The surface covered by the nanobody was largely helical, with short stretches of strand and loop, and mixed hydrophobic side chains with glutamates and exposed backbone. It belonged to a bacterial polymerase beta nucleotidyltransferase domain-containing protein.

Target sequence: MLSLLEKIKDFAKKDKDILAVFLFGSLVRKELSRLSDIDICLVLEPAQYSELALSEKKLKFLELFPQIDVKIFQQLPLYIKKRILKEGKIILCKDEEKMYNLAFSVITEYSDFEHIFKYYLKETEDVR

Starting nanobody sequence: EVQLVESGGGLVQAGGSLRLSCVASGITVSKYLLAWYRQPPGNERDWVATIFMSLIKYADSVKGRFTVSRDNAKNTLYLQMNSLEPEDTATYYCWDFKSDIWGQGTLVTVSS

Residues were numbered sequentially along each chain, not by an antibody scheme. All structures, and all gains, losses and ties in binding, were computed rather than measured.

### Mutant 1: K98->R

On a first look, K98->R in CDR3 seemed neutral for predicted binding. Arginine kept the lysine's hydrogen bond to the backbone of target G88 and added packing against K86, without evident benefit. The starting design remained the running best.

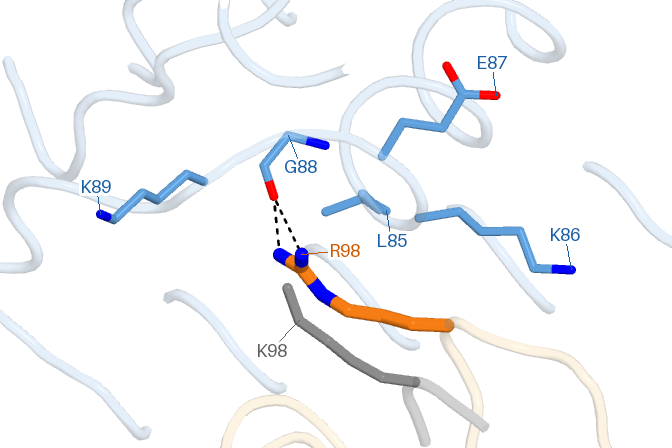
K98->R beside target L85 to K89, with the old side chain gray, the new one orange and target residues blue. Only one of the repeated predictions is pictured each time, with dashes for its possible hydrogen bonds; the text counts only contacts that most of the models share.

### Mutant 2: Y32->E

When Y32->E was tried in CDR1, modelled binding dropped sharply. Tyrosine had rested against target F22 and L85 and hydrogen-bonded to the L85 backbone, whereas the mutant could not be placed reliably. A carboxylate probably suited this hydrophobic patch poorly.

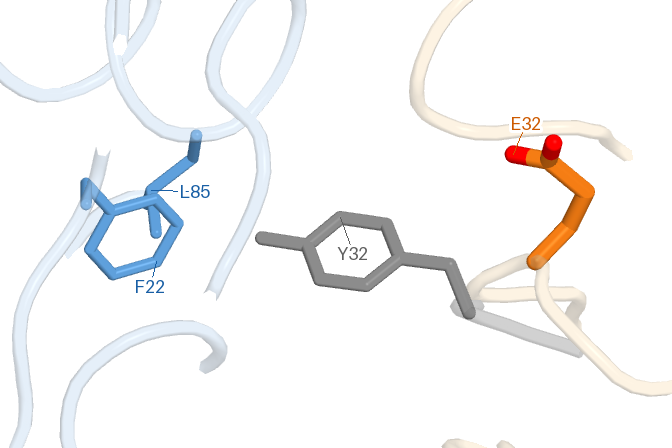
Y32->E beside target F22 and L85.

### Mutant 3: L33->I

With L33->I in CDR1, the binder was predicted to underperform the running best. Both side chains only grazed target I107, but the binder shifted and its K98 lost the bond to target G88. Branching nearer the backbone may have disturbed the loop.

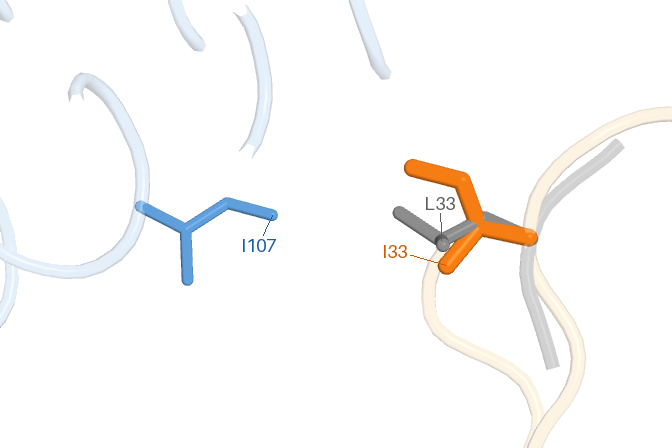
L33->I near target I107.

### Mutant 4: L55->F

Within CDR2, L55->F increased predicted affinity. Like leucine, phenylalanine lay against target E96, E97 and Y100 and bonded through its backbone to E96. The pose shifted, bringing binder F52 against E96 and breaking the salt bridge from binder K57 to target E97. The larger ring may have covered this helix better, and the mutation was carried forward.

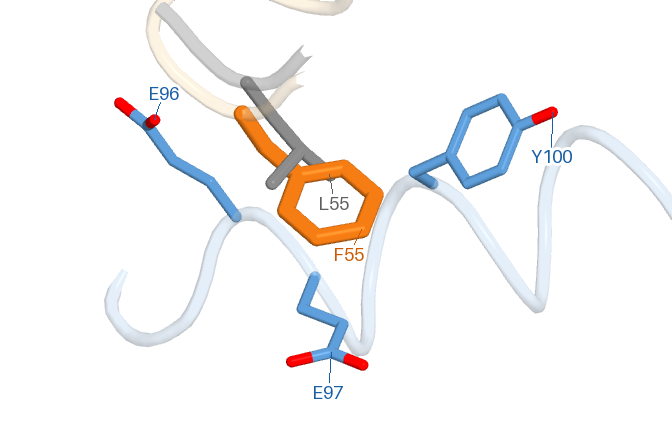
L55->F beside target E96, E97 and Y100.

### Mutant 5: F52->Y

Relative to the running best, F52->Y in CDR2 greatly weakened the computed association. Phenylalanine had contacted target E96, M99 and Y100, and no dependable pose emerged with tyrosine. The added hydroxyl perhaps lacked room or a polar partner.

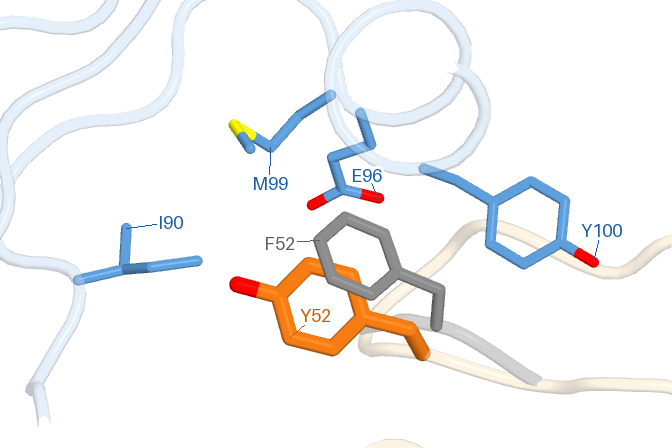
F52->Y, laid onto the earlier pose, among target I90, E96, M99 and Y100.

### Mutant 6: L33->F + M53->L

The modelled grip of the L33->F + M53->L mutant tightened. Where leucine had only brushed target I107, F33 packed against both Y100 and I107. In CDR2, L53 kept methionine's contacts with target I90, C93 and E96, while binder W47 and K57 gained contacts with target Y119 and Y120, respectively. The new ring plausibly filled a gap, although neither mutation was tested alone. Both were retained.

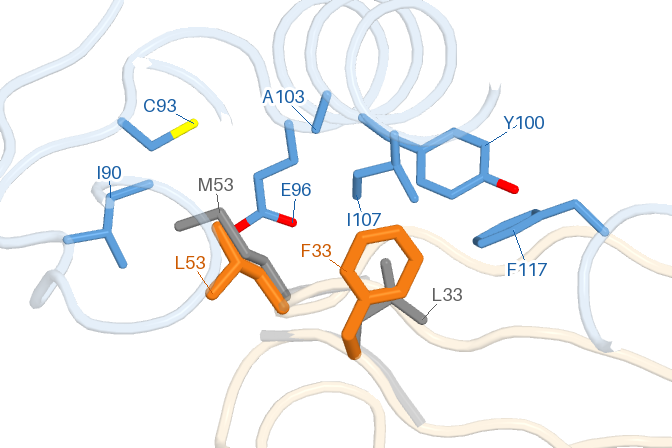
L33->F + M53->L near target I90, C93, E96, Y100 and I107, with the old binder laid onto the new pose.

### Mutant 7: Y32->R

Y32->R appeared to hurt predicted binding severely. Tyrosine had bonded to the backbone of target L85, and with arginine the binder's placement became uncertain. Since both charges had fared badly here, loss of the phenol ring was the likelier cause.

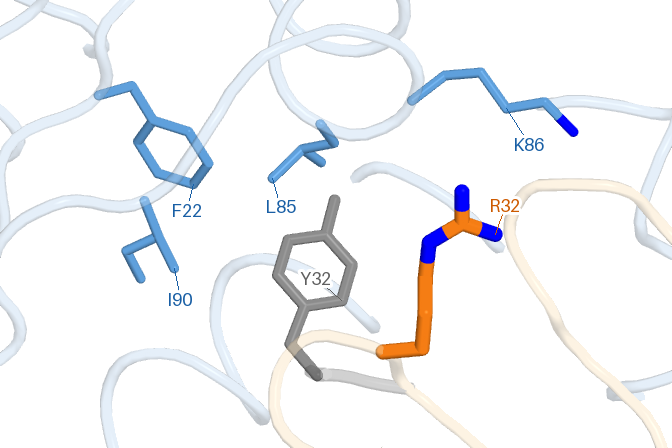
Y32->R, laid onto the earlier pose, near target F22, L85, K86 and I90.

### Mutant 8: F55->Q + F97->L

When F55->Q + F97->L was tried, modelled binding fell steeply. Q55 kept its packing partners but lost the backbone bond to target E96. In CDR3, L97 lost contact with target F113 and the backbone bond to K86. The binder shifted, and its Y37 parted from target I116. Losing either aromatic ring could have been responsible.

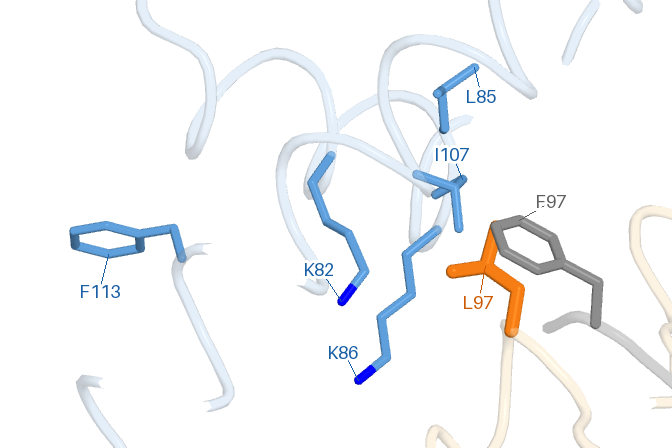
F97->L among target K82, L85, K86, I107 and F113.

### Mutant 9: K98->Q

With K98->Q, the binder was predicted to outperform the running best. Lysine had bonded to the target backbone at G88, whereas glutamine reached it at L85, K86 and G88. Q98 also packed against K86 and bonded to it through its own backbone. An amide, able to donate and accept hydrogen bonds, probably suited this exposed backbone well enough to offset losses elsewhere, including the side-chain bond from binder S54 to target E96. This mutant became the running best.

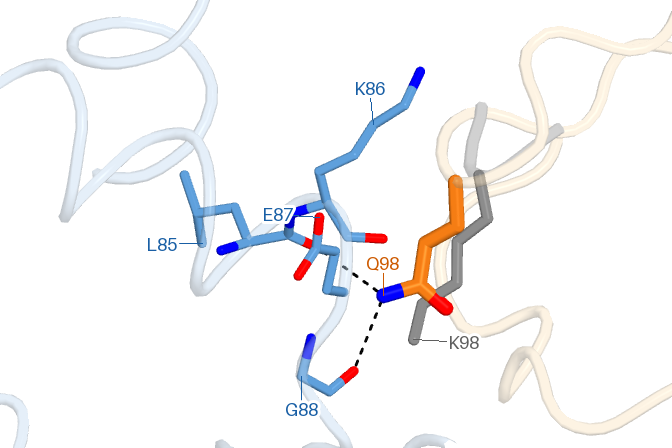
K98->Q beside target L85, K86, E87 and G88.

### Mutant 10: Y32->K + F52->V

Within the binder, Y32->K + F52->V greatly decreased predicted affinity. Y32 had engaged target F22, I90 and the L85 backbone, and F52 had covered target M99, Y100 and A103. No convincing complex formed without the two rings, and their contributions could not be separated.

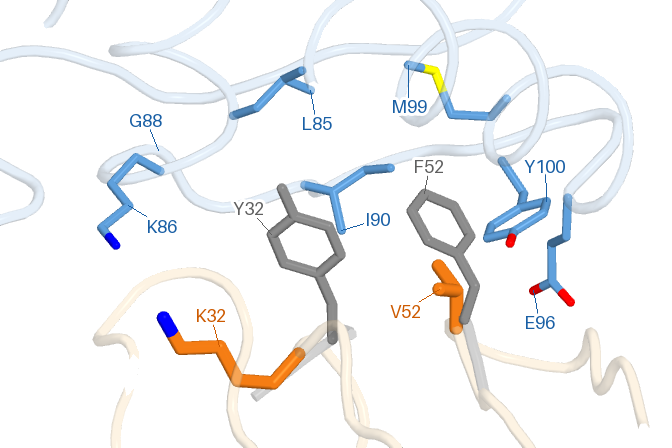
Y32->K + F52->V, laid onto the earlier pose, near target L85, I90, M99 and Y100.

### Mutant 11: L53->R

Relative to the running best, L53->R severely weakened the computed association. Leucine had nestled against target I90, C93 and E96, while arginine left the pose unresolved. Despite the nearby glutamate, the site apparently preferred a nonpolar side chain such as leucine or methionine.

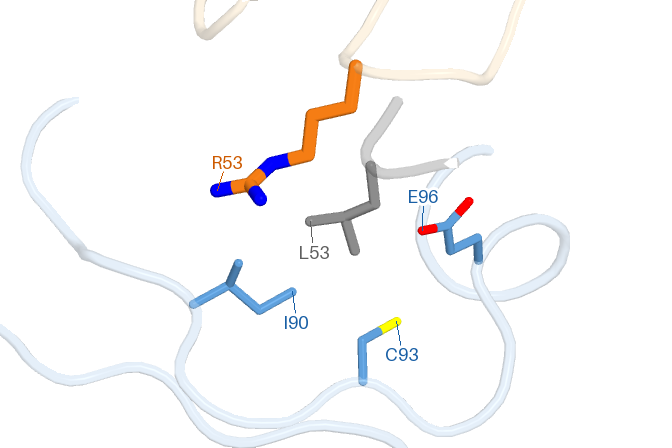
L53->R beside target I90, C93 and E96.

### Mutant 12: F97->I

The modelled grip of the F97->I mutant loosened greatly. Phenylalanine had spanned target L85, K86, I107 and F113, but isoleucine reached only I107. As the binder shifted, its Y32 and Q98 lost bonds to the target backbone, suggesting that the ring had helped position them.

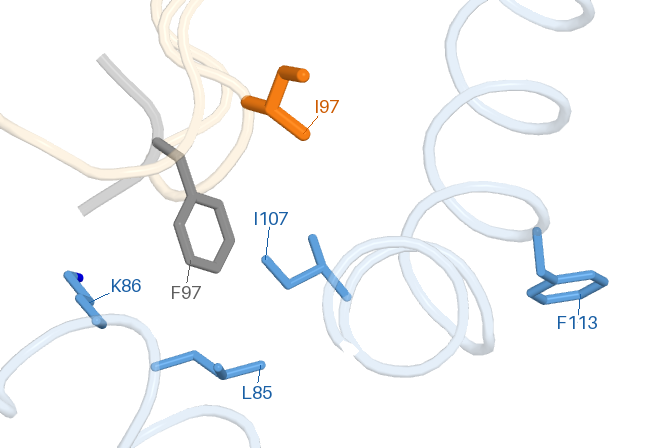
F97->I among target L85, K86, I107 and F113.

### Mutant 13: F97->L

On its own, F97->L seemed very damaging to predicted binding. Leucine likewise retained only target I107, and in the shifted pose binder Y32 lost its hold on target F22, L85 and I90. Hydrophobicity alone thus appeared insufficient without the reach and flat face of the ring.

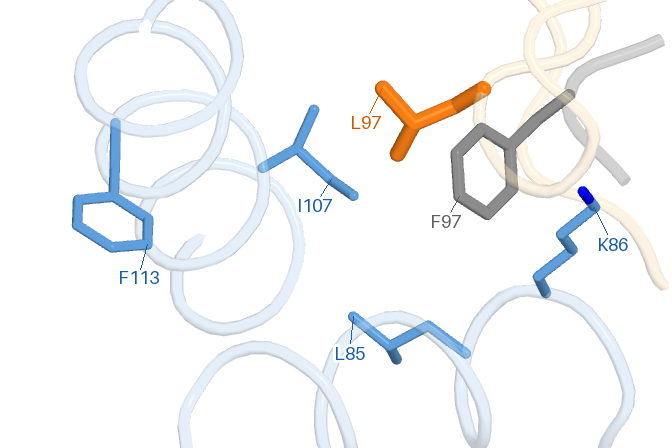
F97->L among target L85, K86, I107 and F113.

### Mutant 14: S54->D

When S54->D was tried in CDR2, modelled binding dropped sharply. Serine had bonded through its backbone to target E96, and the mutant had no trustworthy pose. Repulsion between the new aspartate and that glutamate was a likely cause.

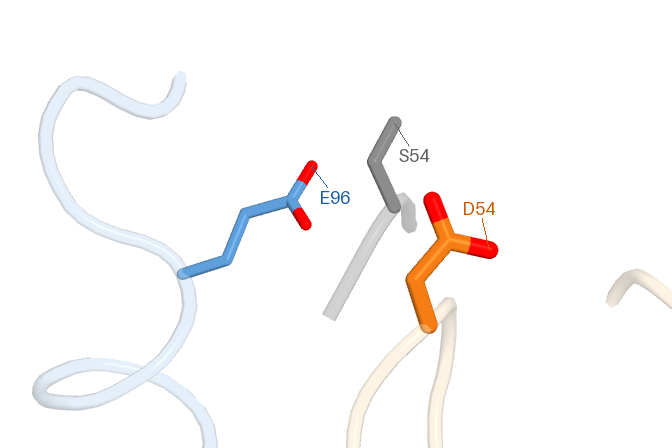
S54->D beside target E96.

### Mutant 15: F52->A

With F52->A, the binder was predicted to fall far short of the running best. The ring had lain against target M99, Y100 and A103, and without it the binder could not be positioned reliably. A methyl group presumably left this patch uncovered.

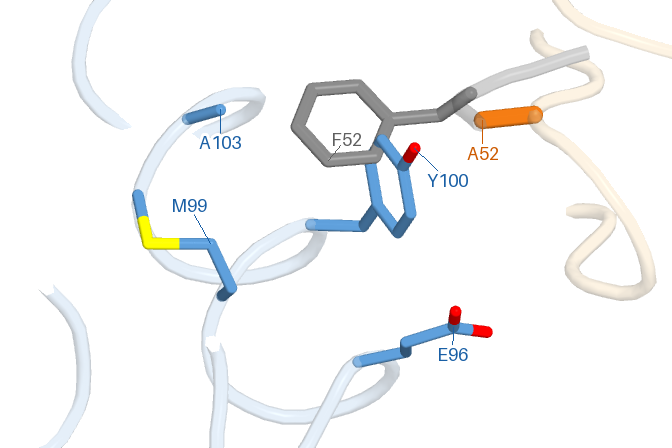
F52->A near target E96, M99, Y100 and A103.

### Mutant 16: F52->L + K57->Y

Within CDR2, F52->L + K57->Y greatly decreased predicted affinity. The mutations removed the ring beside target M99 and Y100 and the lysine bonded to target Y120, leaving the pose in doubt. This agreed with the earlier sensitivity of binder position 52, though K57->Y may also have contributed.

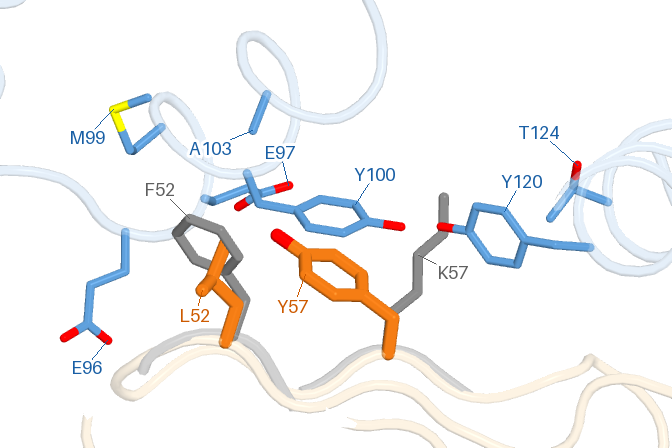
F52->L + K57->Y, laid onto the earlier pose, near target M99, Y100, A103 and Y120.

### Mutant 17: F55->N + Q98->G

Relative to the running best, F55->N + Q98->G drastically weakened the computed association. F55 had covered target E96, E97 and Y100, and Q98 had bonded along the target backbone around K86. No credible complex emerged, and either the lost ring or the lost amide could have accounted for this.

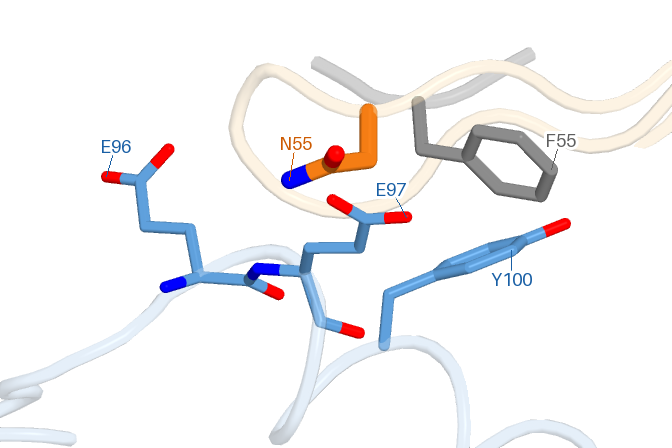
F55->N beside target E96, E97 and Y100.

### Mutant 18: W95->M + Q98->W

The modelled grip of the W95->M + Q98->W mutant loosened greatly. In CDR3, W95 had packed against target I116 and F117, whereas methionine scarcely reached I116. W98 exchanged glutamine's hydrogen bonds for a backbone bond to target K82 and broad packing that included L85, A103 and I107. The binder shifted and its Y32 lost its contacts, so the added bulk may have displaced it, although neither mutation was isolated.

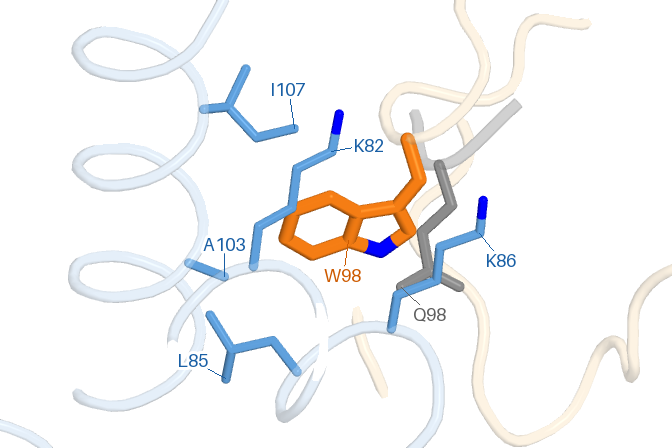
Q98->W among target K82, L85, K86, A103 and I107, with the old binder laid onto the new pose.

### The final design and the target's preferences

The best design overall was mutant 9, which carried L33->F + M53->L + L55->F + K98->Q and was predicted to bind far better than the starting nanobody.

Final sequence: EVQLVESGGGLVQAGGSLRLSCVASGITVSKYFLAWYRQPPGNERDWVATIFLSFIKYADSVKGRFTVSRDNAKNTLYLQMNSLEPEDTATYYCWDFQSDIWGQGTLVTVSS

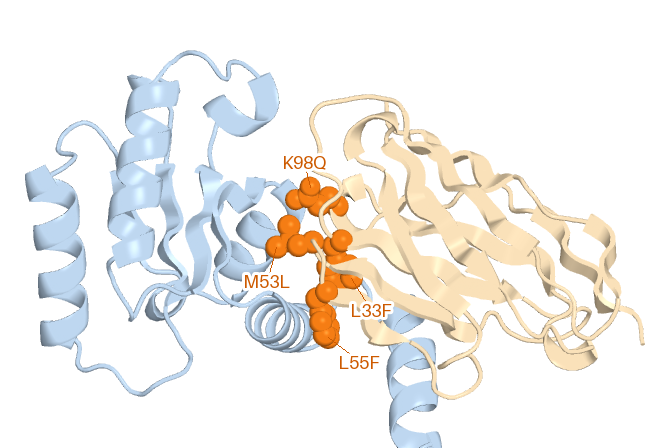
The final complex, with the target pale blue, the binder pale orange and side chains that differ from the start as orange spheres.

The predictions favored an interface carried by aromatic binder residues: Y32 against target F22, I90 and the L85 backbone, F52 against M99, Y100 and A103, and F97 spanning L85, K86, I107 and F113. Around them, they favored phenylalanine at binder position 55, glutamine at 98 to meet exposed target backbone, a nonpolar side chain at 53 and a small, neutral serine at 54. Support for rings at 33 and 95 came only from paired mutations.

The predictions disfavored charge at binder positions 32 and 53, an acidic residue at 54 beside target E96, isoleucine at 33, and aliphatic replacements for the rings at 52 and 97. At position 52, even an added hydroxyl was poorly tolerated.